# Fitting a minibinder to gas vesicle protein GvpU

The surface of Salimicrobium GvpU covered here spans a helix near the start of the chain, a neighbouring loop and several strands. The binder is a 68-residue miniprotein with a short strand and three helices.

Target sequence: MDDILETYVKTANHHDFSIDLTLQMKGALVTGTLTSAYDYLSSTSHLFENGDDVSQEISEKFEEAAEGTKNQEHDHYSFIHLKDAKIYVADSATPEEGGVYWRGRLDQVDAYFLGKIEVED

Starting binder: LKVVSYVPEKIAENRNIAKGYYRLYRETGDLRFKEESEFYSALADLLKKYGLVSNEENLRWVHRVLGQ

The two are predicted to dock like this:
Amino acid sequence: MDDILETYVKTANHHDFSIDLTLQMKGALVTGTLTSAYDYLSSTSHLFENGDDVSQEISEKFEEAAEGTKNQEHDHYSFIHLKDAKIYVADSATPEEGGVYWRGRLDQVDAYFLGKIEVED
Amino acid sequence: LKVVSYVPEKIAENRNIAKGYYRLYRETGDLRFKEESEFYSALADLLKKYGLVSNEENLRWVHRVLGQ
Repeated sequence: MDDILETYVKTANHHDFSIDLTLQMKGALVTGTLTSAYDYLSSTSHLFENGDDVSQEISEKFEEAAEGTKNQEHDHYSFIHLKDAKIYVADSATPEEGGVYWRGRLDQVDAYFLGKIEVED
Repeated sequence: LKVVSYVPEKIAENRNIAKGYYRLYRETGDLRFKEESEFYSALADLLKKYGLVSNEENLRWVHRVLGQ
């Protein structure tokens, strides 16, 4: 596990810090903006909040999990969270437009650089 | 595809945050502000040491990974 990348992840979780990253994961590239676990879980909660009773229960569980991240300090982190993320496999991006909240296992990142991939105009 | 990186701007942002906290420390004597200042200064140094790889080199790597 790269301790410099882990430092960026810790900082995003405990301070107001973000930075653009591109990660290599098993031949795919994931490109986006580093964000906190709180931001990821809270944003995920909002996707379900206006649905049926089951969706609302799911929304509440994600919001509880998001609140739980505020008061915890971890010696290590299992996940890296990105916002506005795109996944590239060959010349194809998912999503094709915009971006998504995304997370992956930090121990599955093969390599990275600080910056984003964009389509040329 | 292109690579876009704003690492120099991010370095400057974190150095400015550190200066703000150092000023608060000087004004108040509160060591917590000195600690925050040192943290953001160290983060800016880390970004400078490891984060300034050329966009051209990163793009060549991107093309290699994606088979382009």

All structures and binding effects are predictions rather than measurements, and they may be mistaken. Each mutant is made from, and compared with, the best design so far, called the incumbent. Mutated residues always belong to the binder, and the partners they touch belong to the target.

## 1. Leu1, Asn58 and Trp61

The first mutant has methionine in place of Leu1, alanine in place of Asn58 and lysine in place of Trp61. Leu1 rests against Tyr88, Ile117 and Val119, Asn58 against Phe113, and Trp61 against Gln24, Leu29 and Phe113.

Computed binding falls sharply, and no reliable complex emerges. Putting a charge on a largely nonpolar patch at 61 is one plausible cause.

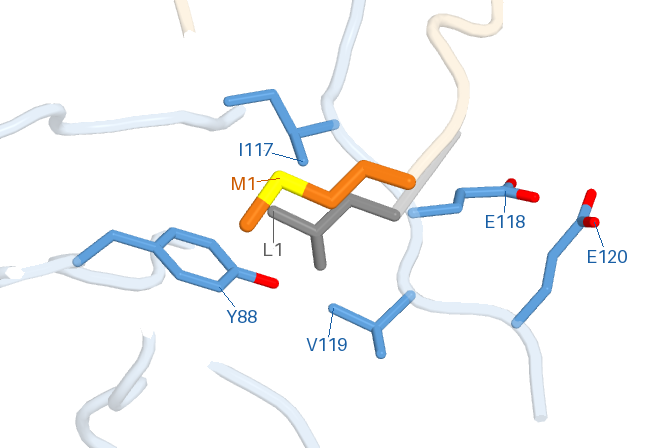
Methionine in place of Leu1 near Tyr88, Ile117 and Val119, with the old side chain gray, the new one orange and target residues blue. These views use one predicted model apiece and draw its polar contacts as dashes; the text goes by what most predictions agree on, which may be fewer bonds.

## 2. Lys2, Val4 and Trp61

Arginine goes in place of Lys2, glycine in place of Val4 and glutamine in place of Trp61. The backbones of Lys2 and Val4 hydrogen-bond to those of Glu118 and Lys116, while Trp61 covers the Phe113 patch.

This mutant comes out far behind in the prediction, its placement uncertain. Glycine may loosen the paired strand, and glutamine removes an aromatic surface.

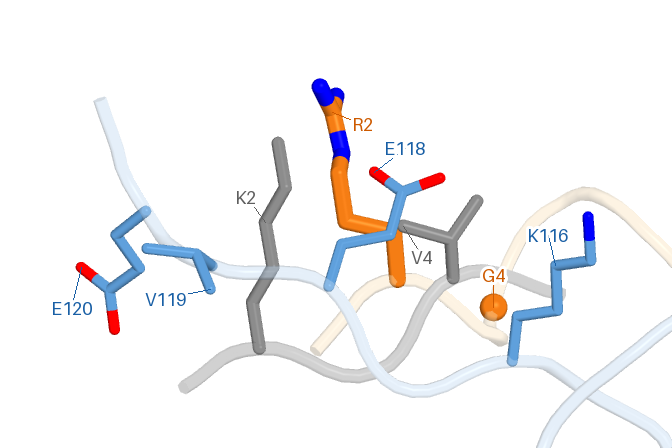
Arginine at 2 and glycine at 4, overlaid on the earlier pose beside Lys116, Glu118 and Glu120.

## 3. Val3, Ile17 and Phe39

Here isoleucine stands in place of Val3, lysine in place of Ile17 and tryptophan in place of Phe39. Val3 touches Phe113, Ile17 has no lasting partner, and Phe39 meets Thr11 and His15.

Computed binding goes up, and all three mutations carry forward. Ile3 also reaches Ile117, Lys17 forms a salt bridge and hydrogen bond with Asp16, and Trp39 lies against the target's Lys10 and His15. Added burial and charge pairing could both contribute.

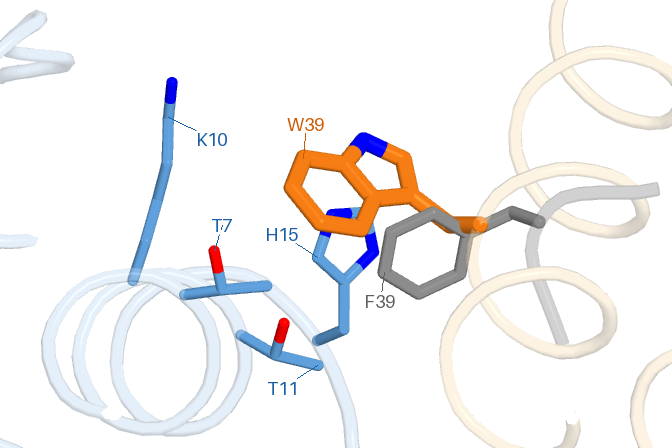
Tryptophan in place of Phe39 near the target's Lys10, Thr11 and His15.

## 4. Lys2, Leu47 and Leu66

This mutant carries tryptophan in place of Lys2, serine in place of Leu47 and glutamine in place of Leu66. Lys2 lies along Glu118 and Glu120, Leu47 meets Tyr8, and Leu66 touches Leu29, Tyr88 and Ala90.

Predicted binding drops steeply, leaving no trustworthy arrangement. Turning both leucines polar probably weakens nonpolar packing.

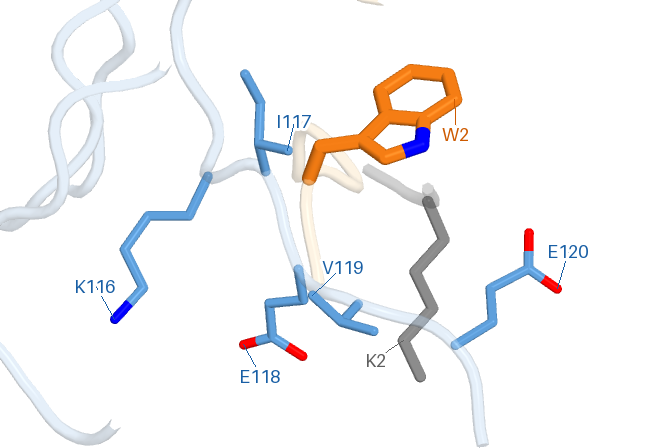
Tryptophan at 2, overlaid on the earlier pose near Glu118 and Glu120.

## 5. Tyr6 and Trp61

Asparagine appears in place of Tyr6, which only grazes Asp20, and phenylalanine in place of Trp61, which spans Gln24, Leu29, Ala111 and Phe113.

The pair comes out ahead in the prediction and joins the incumbent. Asn6 hydrogen-bonds to the side chain and backbone of Asp20, while Phe61 retains Gln24 and Phe113. The new polar bonds may explain the gain, though neither mutation is tested alone.

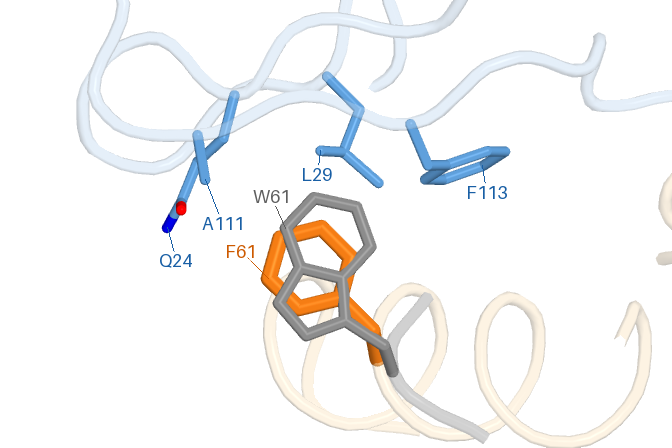
Phenylalanine in place of Trp61 among Gln24, Leu29, Ala111 and Phe113.

## 6. Lys10, Leu43 and Phe61

The mutations are valine in place of Lys10, phenylalanine in place of Leu43 and tyrosine in place of Phe61. The binder's Lys10 hydrogen-bonds to Ser18, Leu43 touches Tyr8, Thr11 and Phe17, and Phe61 meets Gln24 and Phe113.

Computed binding goes down heavily. Tyr61 gains a hydrogen bond to Gln24, but Val10 loses Ser18. Phe43 adds Thr7 while the binder's Leu46 leaves Ile4 and Tyr8, suggesting crowding between the helices.

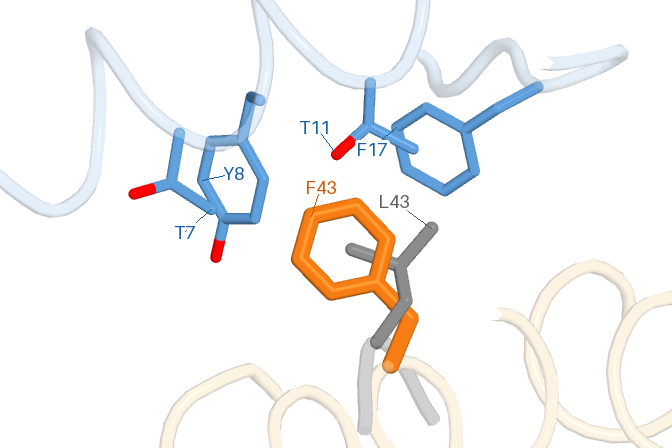
Phenylalanine in place of Leu43 beside Thr7, Tyr8, Thr11 and Phe17.

## 7. Lys2 and Lys10

Glutamine goes in place of Lys2, beside Glu118 and Glu120, and glutamate in place of Lys10, which touches Ser18 and Ile19.

The prediction puts this mutant behind. Gln2 preserves the strand contacts, but Glu10 keeps only Ile19. Losing the Ser18 bonds probably hurts, as may losing positive charge against an acidic target.

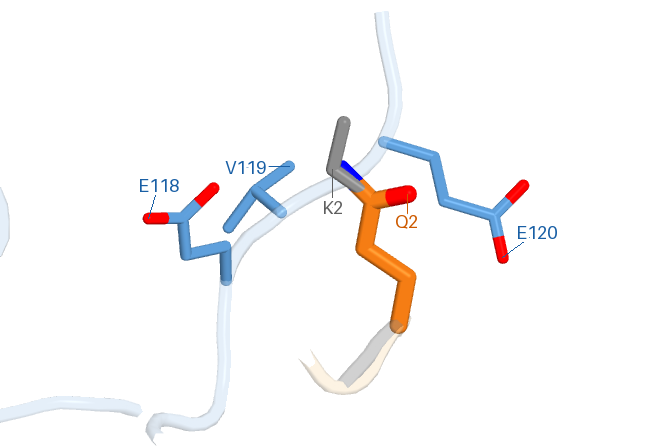
Glutamine in place of Lys2 alongside Glu118, Val119 and Glu120.

## 8. Trp39 and Asn55

Phenylalanine returns in place of Trp39, which touches the target's Lys10 and His15, with proline in place of Asn55, which has no regular partner.

Computed binding holds about level, and the incumbent stays. Phe39 meets Thr11 and His15, and Pro55 makes no lasting contact. Either ring seems adequate at 39.

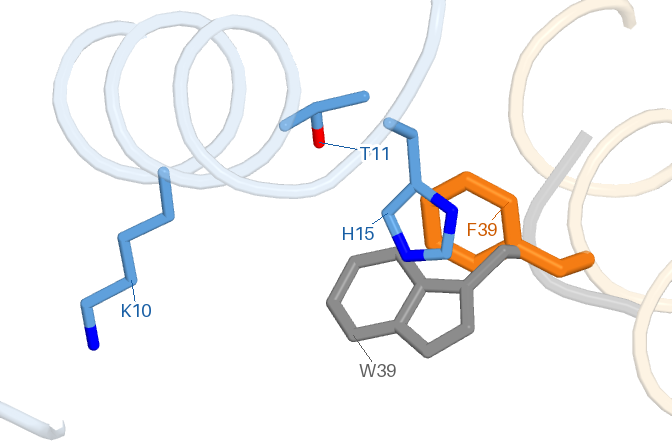
Phenylalanine in place of Trp39 near the target's Lys10, Thr11 and His15.

## 9. Leu1 and Tyr50

This mutant has valine in place of Leu1, which reaches Tyr88, Ile117, Val119 and Glu120, and glutamine in place of Tyr50, which touches Ile4.

It comes out behind in the prediction. Gln50 trades Ile4 for hydrogen bonds to Tyr8 and Tyr112, while Val1 retains only Ile117 and the binder's Lys10 loses its bond to the Ser18 backbone. The new bonds apparently do not repay the losses.

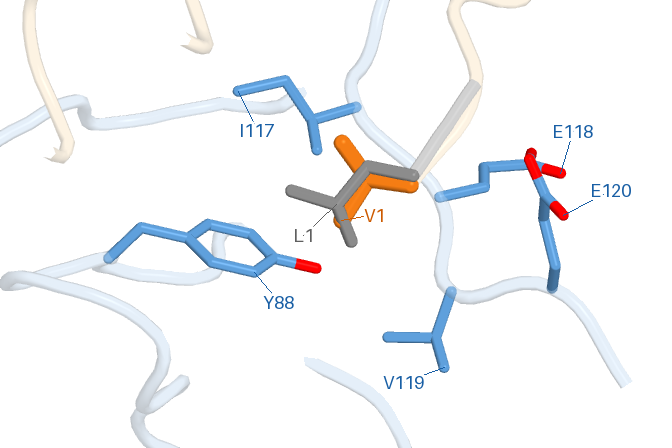
Valine in place of Leu1 near Tyr88, Ile117 and Val119.

## 10. Gly51, Asn58 and Val62

Arginine stands in place of Gly51, leucine in place of Asn58 and glycine in place of Val62. Gly51 brushes Leu114, Asn58 touches Phe113, and Val62 nestles among Leu29, Phe113 and Ile117.

A large fall in computed binding follows, with no dependable docking. Glycine at 62 would empty a hydrophobic site and could weaken the helix.

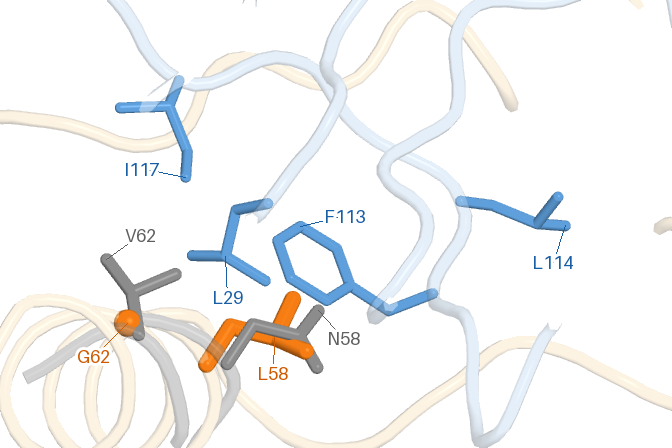
Glycine at 62 and leucine at 58 near Leu29, Phe113 and Ile117.

## 11. Leu1 and Glu36

Valine again goes in place of Leu1, at the Tyr88, Ile117 and Val119 patch, now with aspartate in place of Glu36, which hydrogen-bonds to His15.

Computed binding goes down. Val1 keeps only Ile117, and Asp36 scarcely reaches His15. Both side chains seem too short for their partners.

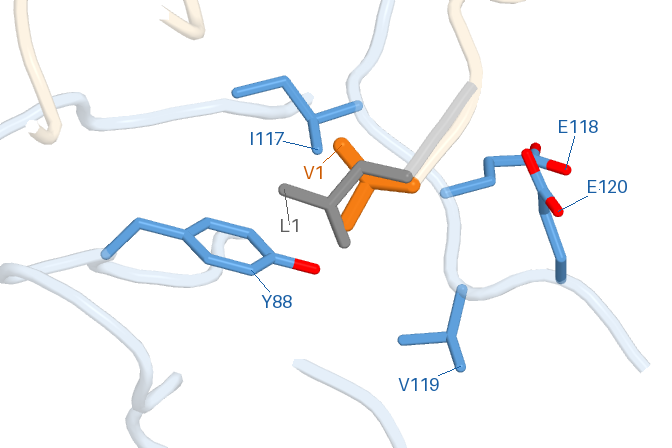
Valine in place of Leu1 beside Tyr88 and the stretch from Ile117 to Glu120.

## 12. Asn58 and Phe61

The mutant has methionine in place of Asn58 and leucine in place of Phe61. Both old residues touch Phe113, and Phe61 also meets Gln24.

The prediction leaves it behind the incumbent. Both new residues keep Phe113, but Leu61 loses Gln24, perhaps because it lacks the ring's breadth.

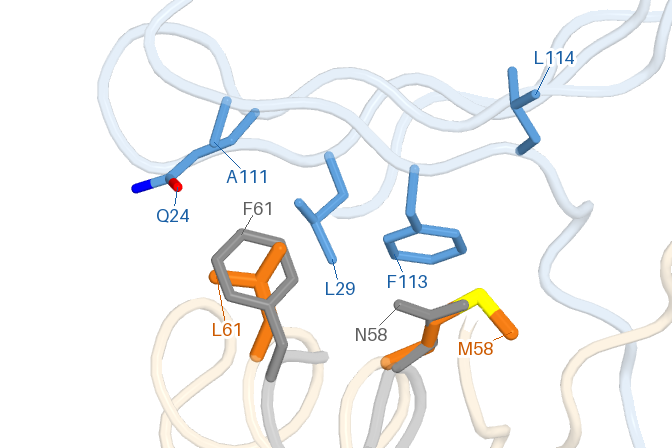
Leucine at 61 and methionine at 58 near Gln24, Leu29 and Phe113.

## 13. Val65 and Leu66

Phenylalanine goes in place of Val65, which meets Gln24 and Leu29, and lysine in place of Leu66, which covers Leu29, Tyr88 and Ala90.

Computed binding declines. Phe65 adds Gly27 and Ala28, while Lys66 abandons the leucine's partners for a salt bridge with Asp91. That ion pair is probably a poor exchange for nonpolar burial.

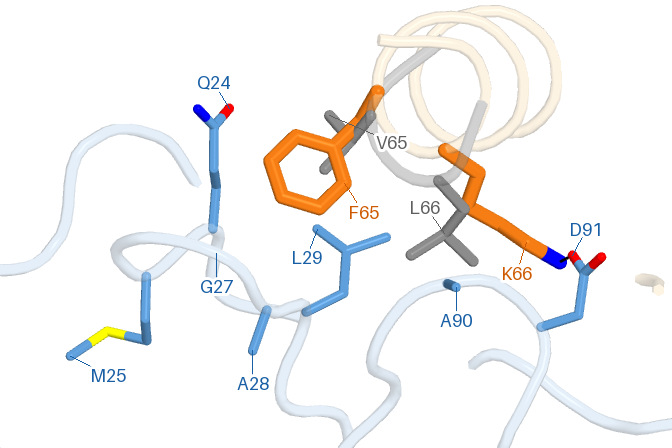
Phenylalanine at 65 and lysine at 66 near Gln24, Leu29, Ala90 and Asp91.

## 14. Asn14, Ala42 and His63

Serine appears in place of both Asn14 and Ala42, and arginine in place of His63. Asn14 skims Phe17, and the others have no consistent partner.

This mutant comes out ahead in the prediction and becomes the incumbent. None of the new residues holds a contact with the target, so the contacts leave the gain unexplained.

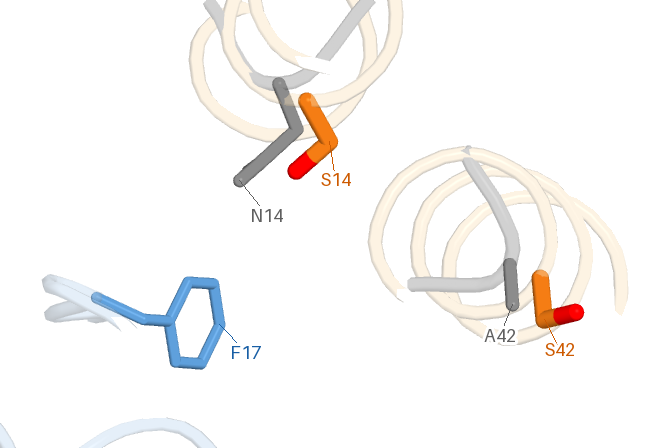
Serines in place of Asn14 and Ala42, shown with the target's Phe17.

## 15. Leu1, Leu47 and Gly51

The mutations are methionine in place of Leu1, phenylalanine in place of Leu47 and alanine in place of Gly51. Leu1 occupies the Tyr88 patch, Leu47 meets Tyr8, Phe17 and Ile19, and Gly51 grazes Leu114.

Computed binding goes down. Phe47 adds Leu114 and Ala51 changes little, but Met1, like valine before it, holds only Ile117. Leucine's shape may matter there.

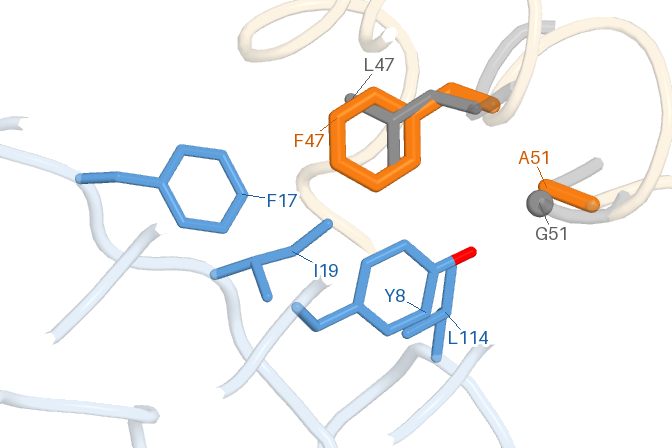
Phenylalanine at 47 and alanine at 51 near Tyr8, Phe17, Ile19 and Leu114.

## 16. Arg23, Trp39 and Asn58

Aspartate stands in place of Arg23, phenylalanine in place of Trp39 and alanine in place of Asn58. Arg23 has no regular partner, Trp39 now hydrogen-bonds to Thr11 and touches His15, and Asn58 meets Phe113.

The prediction is essentially a tie, so the incumbent remains. Asp23 stays unengaged, Phe39 keeps its partners without the hydrogen bond, and Ala58 still touches Phe113. This suggests that alanine at 58 is not what disrupts the first mutant.

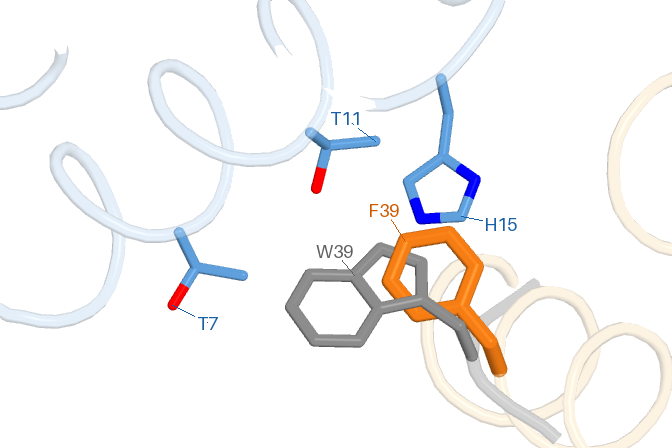
Phenylalanine in place of Trp39 beside Thr7, Thr11 and His15.

## 17. Phe61, Leu66 and Gln68

Leucine goes in place of Phe61, valine in place of Leu66 and asparagine in place of Gln68. Phe61 touches Gln24 and Phe113, Leu66 meets Leu29, Tyr88 and Ala90, and Gln68 brushes Ala90 and Asp91.

The mutant falls behind in the prediction. Leu61 and Asn68 hold no lasting contacts, and Val66 loses Tyr88. The smaller side chains probably leave this surface underfilled.

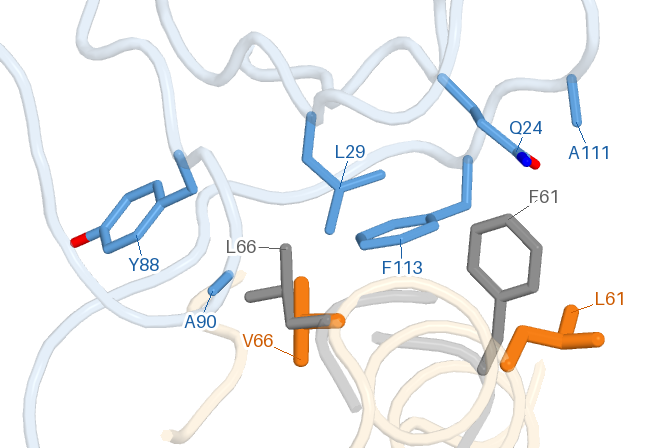
Valine at 66 and leucine at 61 near Gln24, Leu29, Tyr88 and Phe113.

## 18. Lys17, Leu46 and Val62

This mutant has leucine in place of Lys17, tyrosine in place of Leu46 and threonine in place of Val62. Lys17 pairs with Asp16, Leu46 touches Ile4, Thr7 and Tyr8, and Val62 meets Leu29, Phe113 and Ile117.

Computed binding goes down by a wide margin. The salt bridge disappears, Tyr46 keeps only Thr7, and Thr62 loses Phe113. Weakening separate sites together may account for the size of the fall.

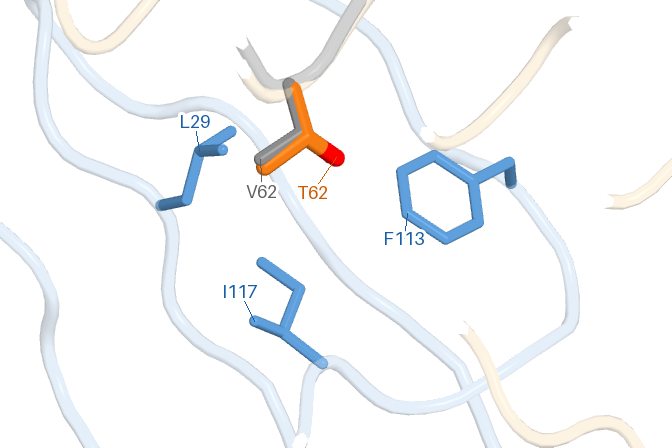
Threonine in place of Val62 among Leu29, Phe113 and Ile117.

## What the GvpU surface asks of a binder

The best design is mutant 14, which includes the mutations of mutants 3 and 5. It comes out far ahead of the start in the prediction, with a confidently modelled interface.

Final binder: LKIVSNVPEKIAESRNKAKGYYRLYRETGDLRFKEESEWYSSLADLLKKYGLVSNEENLRFVRRVLGQ

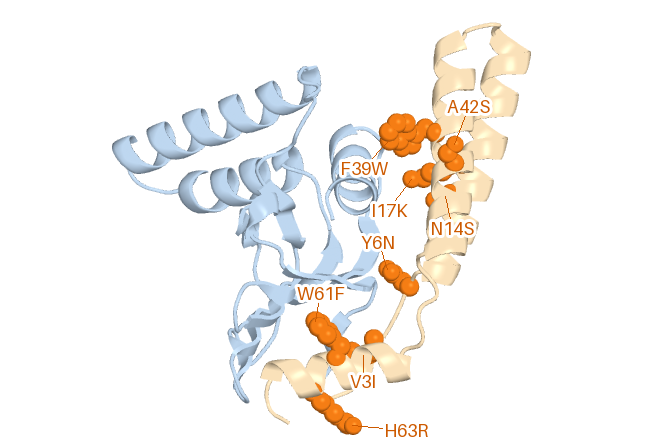
The final complex, with the target pale blue, the binder pale orange and side chains that differ from the start as orange spheres.

Because every mutant combines mutations, preferences at single positions are inferences. The predictions favor a binder strand whose positions 2 and 4 pair with the target's Glu118 and Lys116, with leucine at 1 and a branched nonpolar residue at 3. Over the target's Leu29, Tyr88 and Phe113, they favor phenylalanine or tryptophan at 61, valine at 62 and 65, and leucine at 66. Leucines at 43, 46 and 47 suit the surface around the target's Tyr8.

Between these patches, the favored design uses polar side chains of suitable reach: the binder's Asn6 to Asp20, Lys10 to Ser18, Lys17 to Asp16 and Glu36 to His15. Position 39 accepts phenylalanine or tryptophan, and 58 tolerates alanine.

The predictions argue against glycine at 4 or 62, polar or charged residues at 61, 62 or 66, leucine at 61, and bulky rings at 43 or 46. They also discourage replacing Leu1 or Lys10, or giving up nonpolar packing for a new hydrogen bond or salt bridge.